# Mutating a minibinder against a peptidase C39 domain-containing protein

The target is a peptidase C39 domain-containing protein from Candidatus Saccharibacteria.

Target sequence: MAKSITQKLDYGCGVACFAFVCNMNFDEAIKFLGREYSVKNGWRPSDLSKELNSFGFNYKNYYVRKKVHIEYPLNSIVLIEKSQQYPVGHYLVLTPKGWMDPWINLPKTNDIRKAKSGFRKNLPGKAMYALIPISS

Starting minibinder: MEIKGKKVEIEPVPRPDGTWIVFVYLYDGDKRADRAALMANIDKKGKIKVMKVRKGAKLTKKDVERLIEKIEKEYVPELLK

Predicted starting complex, target first:
Amino acid sequence: MAKSITQKLDYGCGVACFAFVCNMNFDEAIKFLGREYSVKNGWRPSDLSKELNSFGFNYKNYYVRKKVHIEYPLNSIVLIEKSQQYPVGHYLVLTPKGWMDPWINLPKTNDIRKAKSGFRKNLPGKAMYALIPISS
Amino acid sequence: MEIKGKKVEIEPVPRPDGTWIVFVYLYDGDKRADRAALMANIDKKGKIKVMKVRKGAKLTKKDVERLIEKIEKEYVPELLK
């Protein structure tokens, strides 16, 4: 069964989601994607979907902040809105076990070296962008 | 080895299932590029499958073939030991 991916860089949540859907660990994903955006500012939704699609996926980006009802397919990657807890937002990916969160213990620690990943029942913030895999 | 006048670094990374991912980096002078130019899988039998060639690295088909040959001849035997 797929295991959660813990981000190892302060802004590495997008790379962790990439690693999960591409069946890689975080360090492997960093070797391919580079570490630049994961050490500052984070990955933009358009850049992240571009990298996913280079692997043969068909992700489309949607601005979902104003959407009332969204059924996310599995492997959808969601960027939640910026907040005090998530100054640049936060990426999660929908799995059969719930929303994989690359830094699920963030409120308890702000030290990346102590980060842990896990699965959440609900998003820990309001969805702003969704990268949705489109079949066929 | 050099590709387009740039030094090449080949880094095999073992996976728990006994396969390998191989990352190929190009240097810009003395600085290794932050992103791998090519990523390939090597299965338990030593068969190489290119997973991705980064478009920005501007590798030709011949460049990729030379990289695969080097990996096959110089890396695969050591990895299968």
């Amino acid at each position: 069964m797929a295991k959660s991916i813990t981000q190892k860089l302060d802004y590495g949540c997008g790379v962790a989601c990439f690693a999960f859907v591409c069946n890689m660990n975080f360090d492997e994903a960093i070797k391919f994607l580079g570490r630049e955006y994961s050490v500052k500012n984070g990955w933009r939704p358009s850049d992240l979907s571009k990298e996913l699609n280079s692997f043969g996926f068909n992700y489309k980006n949607y601005y979902v902040r104003k959407k009332v009802h969204i059924e996310y397919p599995l492997n959808s990657i969601v960027l939640i809105e910026k907040s005090q807890q998530y100054p640049v937002g936060h990426y999660l990916v929908l799995t059969p076990k719930g929303w994989m969160d690359p830094w699920i213990n963030l409120p308890k620690t702000n030290d990346i070296r102590k980060a842990k990943s896990g699965f959440r029942k609900n998003l820990p913030g309001k969805a702003m962008y969704a990268l949705i895999p489109i079949s066929s | 080895m050099e590709i387009k006048g740039k030094k090449v670094e080949i880094e095999p990374v073992p996976r728990p299932d006994g396969t390998w991912i191989v990352f190929v980096y190009l240097y810009d002078g003395d600085k290794r590029a932050d992103r791998a130019a090519l990523m390939a899988n090597i299965d338990k039998k030593g068969k190489i499958k290119v997973m991705k060639v980064r478009k920005g690295a501007k590798l030709t088909k011949k460049d990729v073939e030379r990289l695969i040959e080097k990996i096959e001849k110089e890396y695969v035997p050591e990895l299968l030991k």

All structures and binding changes described here are computed predictions, not laboratory measurements.

## 1. Arg15→Ala and Met39→Leu

This variant underperforms the starting design in silico, so that design remains the incumbent, the best so far. The binder's Arg15, on strand 1, forms a salt bridge with target Glu28 and a hydrogen bond to the target's Asn23 backbone; alanine can do neither. Binder Met39, on strand 3, rests against the target's hydrophobic Met24, Phe32 and Phe55. The variant has no reliable predicted placement, and either mutation could be responsible.

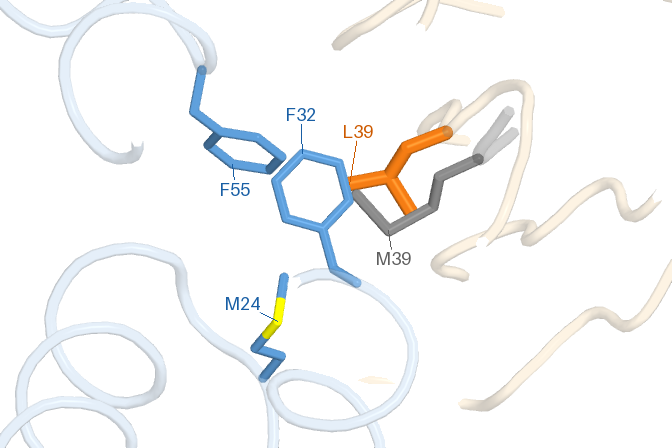
Met39→Leu beside target Met24, Phe32 and Phe55, with the old side chain gray, the new one orange and the target's residues blue. These views use one predicted model apiece and draw its polar contacts as dashes; a bond that most other predictions lack is treated as absent in the text.

## 2. Ala36→Val

Valine at binder position 36 underperforms in silico. The original alanine sits in a loop, its backbone hydrogen-bonded to that of target Lys31. Such a bond requires a close approach, which a branched side chain may obstruct, although the modelled complex is too uncertain to show this.

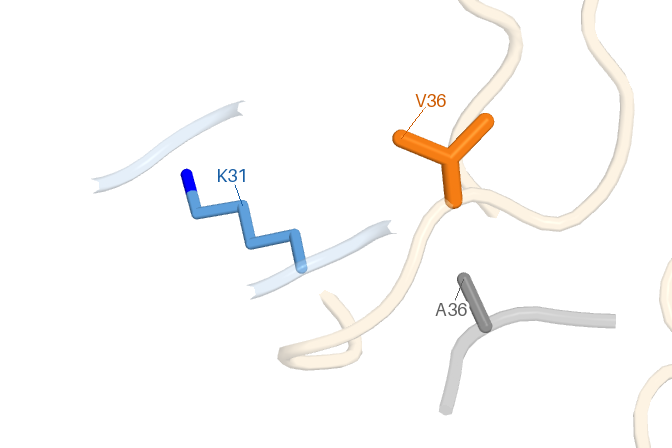
Ala36→Val near target Lys31.

## 3. Asp34→Glu

The Asp34→Glu variant also falls behind the incumbent in silico. Asp34, in the same binder loop, touches target Gly34 and hydrogen-bonds to the backbone of the target's Arg35. Glutamate keeps the charge but adds a methylene group, and no dependable binding arrangement emerges. The site may suit a short side chain.

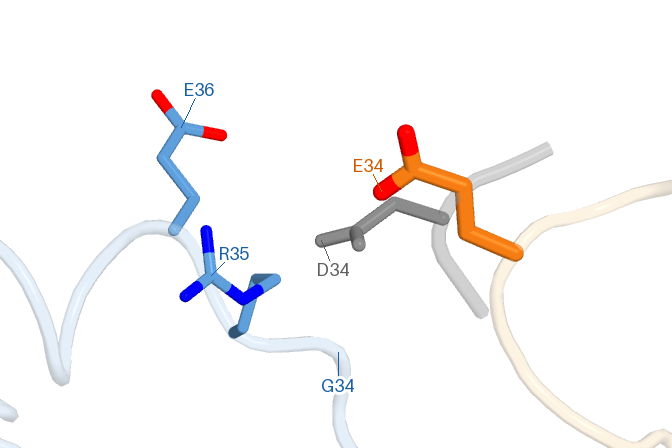
Asp34→Glu with target Gly34, Arg35 and Glu36.

## 4. Phe23→His and Met51→Gln

Together, these mutations underperform in silico. The binder's Phe23, on strand 2, lies against target Glu28 and Lys31, while its Met51, on strand 4, only grazes target Phe55. Both replacements are more polar and could weaken nonpolar contact, but the variant's position is uncertain and their effects cannot be separated.

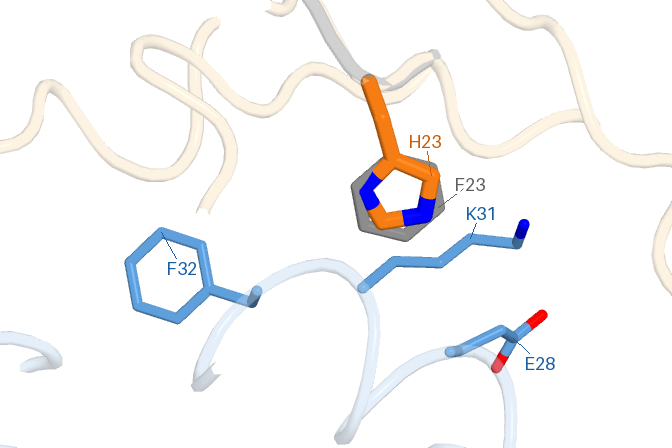
Phe23→His near target Glu28, Lys31 and Phe32, with the variant laid onto the earlier design's pose.

## 5. Asp34→Asn and Arg35→Glu

In silico, this double loop mutation underperforms the incumbent. The binder's Arg35 leans on target Leu33, hydrogen-bonds to its backbone and forms a salt bridge with target Glu51. Glutamate would put like charges together, while asparagine removes the charge from binder position 34, next to target Gly34. Either could explain why no trustworthy complex is predicted.

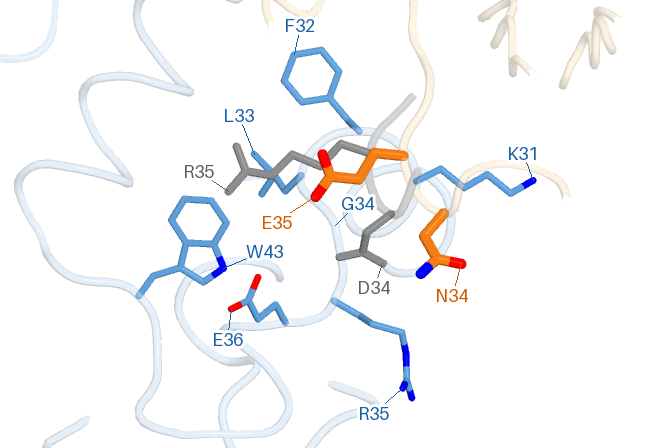
Asp34→Asn and Arg35→Glu beside the target stretch from Lys31 to Glu36, and Trp43.

## 6. Arg35→Glu and Lys52→Glu

Combining Arg35→Glu with Lys52→Glu gives a variant that underperforms in silico, again without a reliable placement. The binder's Lys52, on strand 4, normally contacts target Phe32, Ser54 and Phe55. Reversing the charge that pairs with target Glu51 is common to this variant and the previous one, which casts suspicion on Arg35→Glu without isolating it.

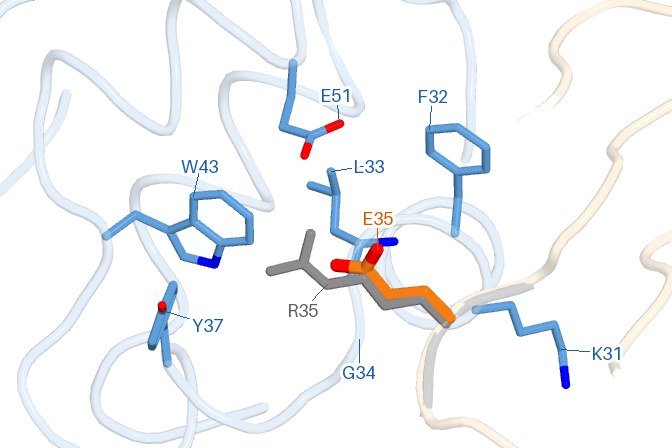
Arg35→Glu near target Phe32, Leu33 and Glu51, with the variant laid onto the earlier design's pose.

## 7. Arg15→Phe, Ile21→Lys and Phe23→Met

The incumbent outperforms this triple variant in silico. All three original binder residues meet target Glu28: Arg15 through its salt bridge, and Ile21 and Phe23 through side-chain contact from strand 2. Lysine might in principle replace the lost positive charge, but the prediction settles on no clear binding mode, and no single mutation can be blamed.

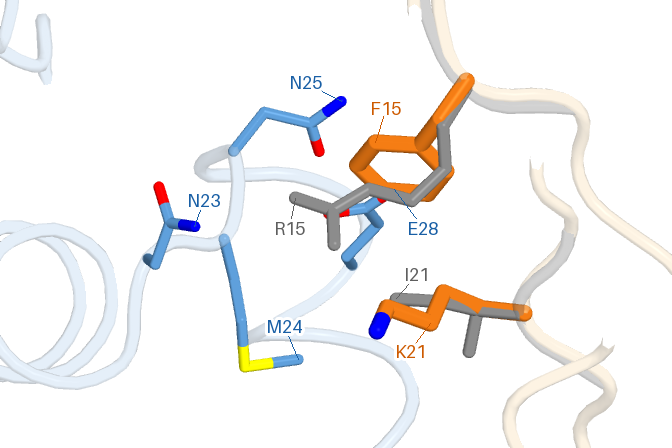
Arg15→Phe and Ile21→Lys near target Asn23, Met24 and Glu28, with the variant laid onto the earlier design's pose.

## 8. Met39→Tyr

Met39→Tyr underperforms in silico. The binder's flexible methionine fits against target Met24, Phe32 and Phe55, whereas tyrosine brings a rigid ring and a polar hydroxyl. It may be too bulky for this patch, though its contacts cannot be read from so uncertain a complex.

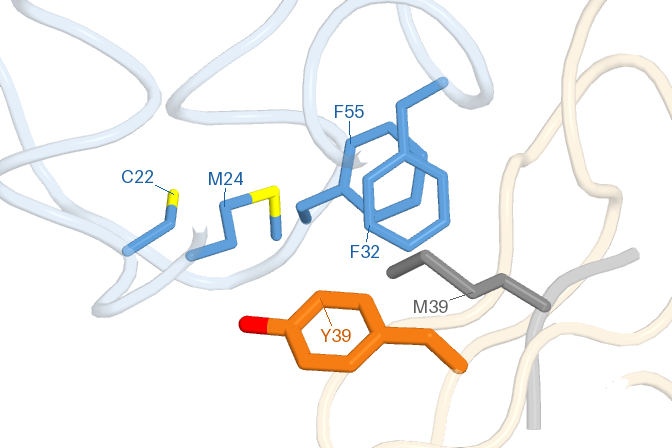
Met39→Tyr among target Cys22, Met24, Phe32 and Phe55.

## 9. Arg54→Asn

With asparagine at binder position 54, the design underperforms in silico. The original loop arginine lies against target Phe32 and forms a salt bridge with target Glu51. Asparagine lacks both its reach and its charge, which may be why the variant finds no convincing position on the target.

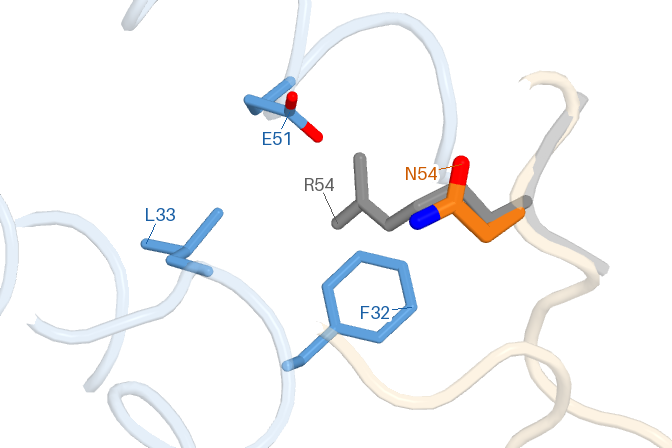
Arg54→Asn near target Phe32, Leu33 and Glu51, with the variant laid onto the earlier design's pose.

## 10. Val50→Ile and Lys52→Asp

This pair on the binder's strand 4 outperforms the starting design in silico, and the variant becomes the incumbent. Position 50 makes no consistent contact with the target, before or after. Asp52 still touches target Phe32 and Phe55 but gives up lysine's contact with Ser54. These contacts do not explain the gain, and neither mutation can take the credit alone.

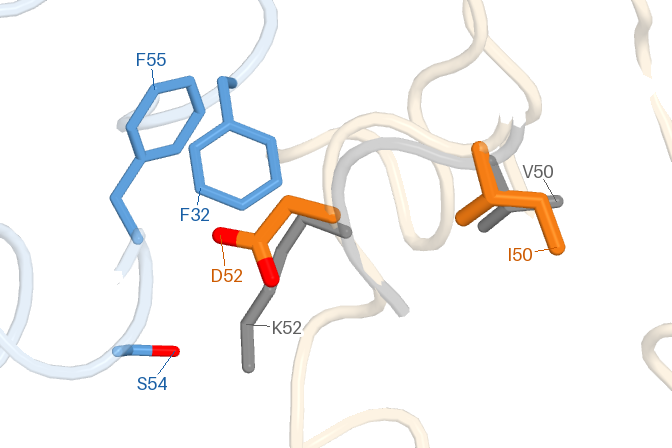
Val50→Ile and Lys52→Asp with target Phe32, Ser54 and Phe55.

## 11. Tyr25→Asp

Tyr25→Asp underperforms the new incumbent by a wide margin in silico. The binder's tyrosine, on strand 2, rests against target Lys31. Aspartate might seem a natural partner for lysine, yet the variant cannot be placed reliably. A ring lying along the lysine's hydrocarbon chain probably offers more here than a short, charged group.

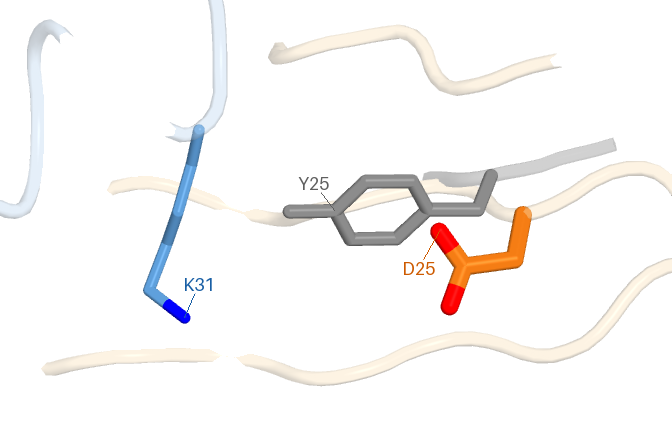
Tyr25→Asp near target Lys31, with the variant laid onto the earlier design's pose.

## 12. Ala36→Ile

Isoleucine at binder position 36 heavily underperforms in silico, leaving the complex poorly defined. Like valine, it branches right next to the backbone. Both results suggest that there is little room where the binder's main chain hydrogen-bonds to that of target Lys31.

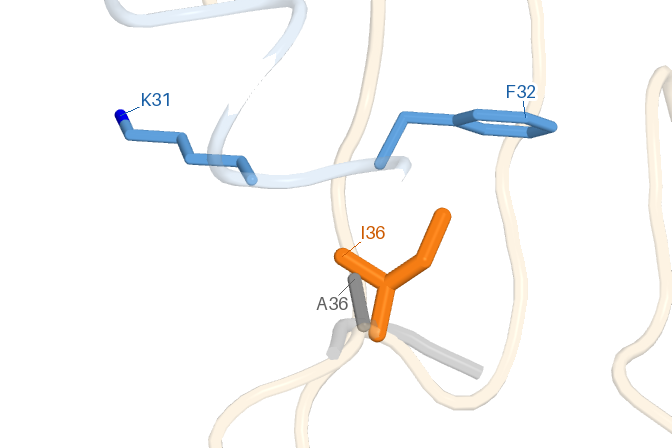
Ala36→Ile beside target Lys31 and Phe32.

## 13. Arg35→Thr

The Arg35→Thr variant underperforms in silico. In the incumbent, the binder's arginine touches target Phe32 and Leu33, hydrogen-bonds to both backbones and pairs with target Glu51. Threonine keeps only the contact with Leu33, and the neighboring binder Ala36 loses its backbone bond to target Lys31.

Elsewhere, binder Tyr25 gains a hydrogen bond to the target's Lys31 backbone, and binder Arg54 bonds to the target's Phe32 backbone and pairs with Glu51. These gains apparently cannot replace the anchoring that arginine provides at position 35.

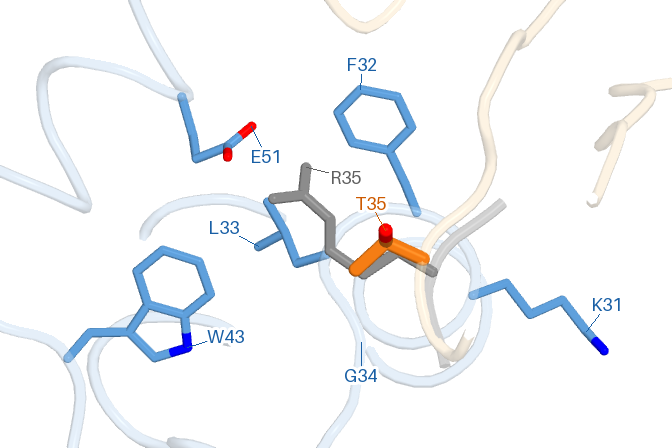
Arg35→Thr with target Lys31, Phe32, Leu33 and Glu51.

## 14. Ala36→Ser

Ala36→Ser performs about level with the incumbent in silico and is not carried forward. The binder's serine preserves the main-chain hydrogen bond to target Lys31 and adds a side-chain bond to the same backbone. Meanwhile, binder Arg35 loses contact with target Phe32, and binder Asp52 with target Phe55. The gain and losses may cancel, and a small side chain seems to fit where branched ones do not.

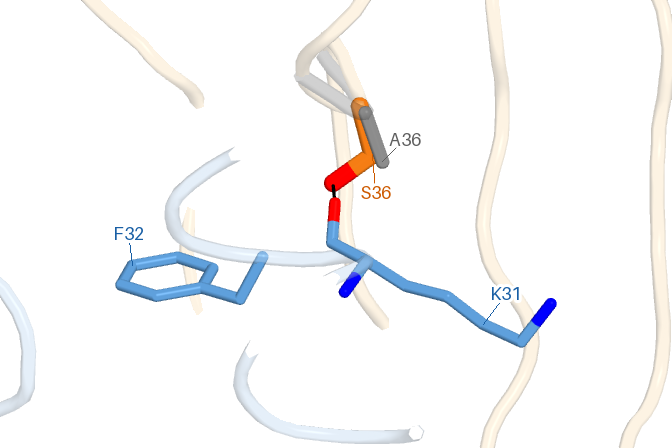
Ala36→Ser beside target Lys31 and Phe32.

## 15. Asp52→Arg

In silico, Asp52→Arg underperforms severely. The binder's compact aspartate sits against target Phe32 and Phe55, and with arginine no credible arrangement is predicted. The bulky guanidinium group may crowd the site or repel the binder's nearby Arg54. Positive charge is not excluded outright, since the starting design has a defined interface with lysine here.

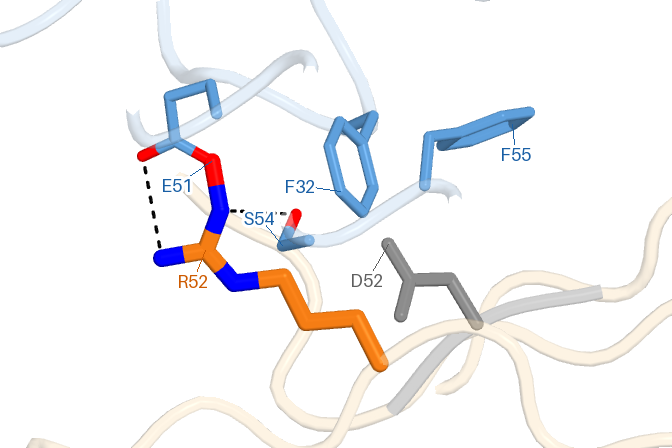
Asp52→Arg near target Phe32, Glu51, Ser54 and Phe55.

## 16. Tyr25→Phe

Phenylalanine at binder position 25 outperforms tyrosine in silico, making this variant the incumbent. Both rings lie against target Lys31, so the contacts do not account for the improvement. Taken with the aspartate result, it suggests that the ring is the useful part and the hydroxyl is dispensable.

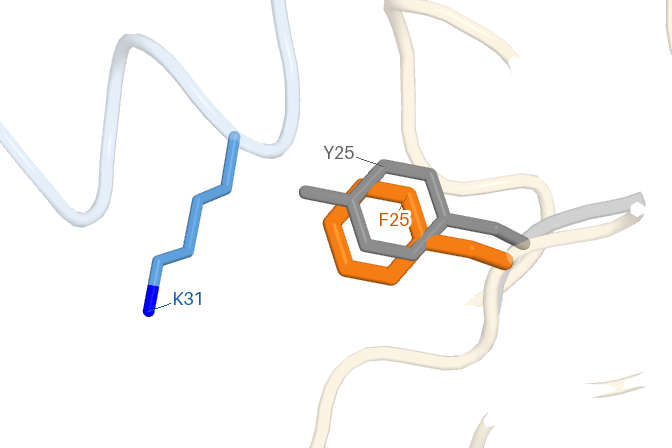
Tyr25→Phe against target Lys31.

## 17. Met39→Ile

Met39→Ile outperforms the incumbent by a large margin in silico and takes its place. Of methionine's partners on the target, Met24, Phe32 and Phe55, isoleucine retains only Phe32. Binder Phe23 trades target Glu28 for Phe32, binder Arg15 exchanges its Glu28 salt bridge for a hydrogen bond to the target's Cys22 backbone, and binder Asp34 loses contact with target Gly34.

Isoleucine's preference for strands might steady the binder, or the shifted fit around target Phe32 might be favorable. The contacts alone do not explain so large a gain.

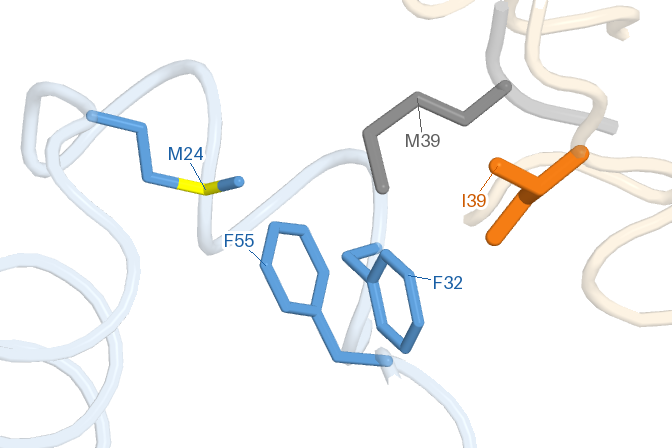
Met39→Ile with target Met24, Phe32 and Phe55.

## 18. Ile39→Ala

Trimming binder Ile39 to alanine produces a variant that greatly underperforms in silico and has no dependable placement. A methyl group probably cannot cover target Phe32 as isoleucine does. Since tyrosine also underperforms here, the position appears to need a hydrophobic side chain of intermediate size.

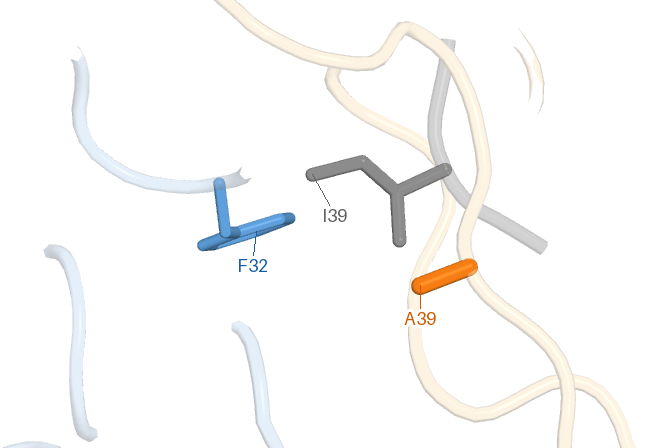
Ile39→Ala near target Phe32.

## 19. Tyr27→Asn, Ile39→Met and Lys55→Glu

These three mutations together outperform the incumbent in silico, and all are kept. Binder positions 27, on strand 2, and 55, in a loop, make no lasting target contact in either design. The restored Met39 again reaches target Met24 and Phe55 as well as Phe32. Binder Arg15, Ile21 and Phe23 all re-engage target Glu28, while the contacts with target Cys22 and Phe32 gained in variant 17 disappear, as does binder Asp34's contact with the target's Arg35.

This does not show that methionine is preferable to isoleucine, as the direct comparison favors isoleucine. The other two mutations may act indirectly, through the binder's fold or overall charge.

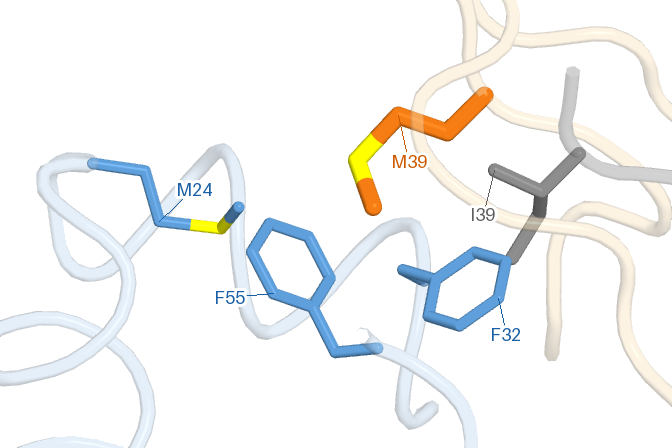
Ile39→Met with target Met24, Phe32 and Phe55.

## The final design

Variant 19 is the best overall, far outperforming the starting design in silico with a confidently predicted interface. It carries Tyr25→Phe, Tyr27→Asn, Val50→Ile, Lys52→Asp and Lys55→Glu.

Final sequence: MEIKGKKVEIEPVPRPDGTWIVFVFLNDGDKRADRAALMANIDKKGKIKIMDVREGAKLTKKDVERLIEKIEKEYVPELLK

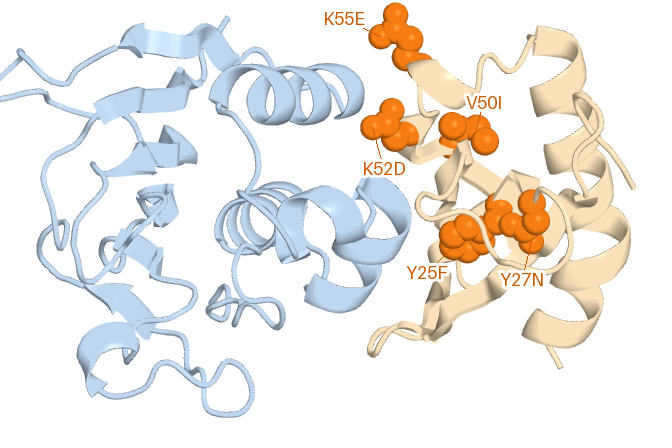
The final complex, with the target pale blue, the binder pale orange and side chains that differ from the start as orange spheres.

## What this target wants from a binder

The predictions favor a medium-sized hydrophobic residue, isoleucine or methionine, at binder position 39, facing target Phe32. Beside target Lys31 they favor a ring at binder position 25, preferably phenylalanine. The final design also holds that lysine with Glu11 and Phe23, and meets target Glu28 with Arg15, Ile21 and Phe23, though none of these is tested alone.

In the binder's loops, the predictions favor aspartate at 34, arginine at 35 to reach target Glu51 and the nearby backbone, alanine or serine at 36, and arginine at 54 against target Phe32. Aspartate suits binder position 52, where in the final model it touches target Phe32 and Phe55 and hydrogen-bonds to Ser54 and the Phe55 backbone.

They disfavor aspartate at binder position 25, glutamate at 34, loss of the arginine at 35 or 54, branched side chains at 36, alanine or tyrosine at 39, and arginine at 52.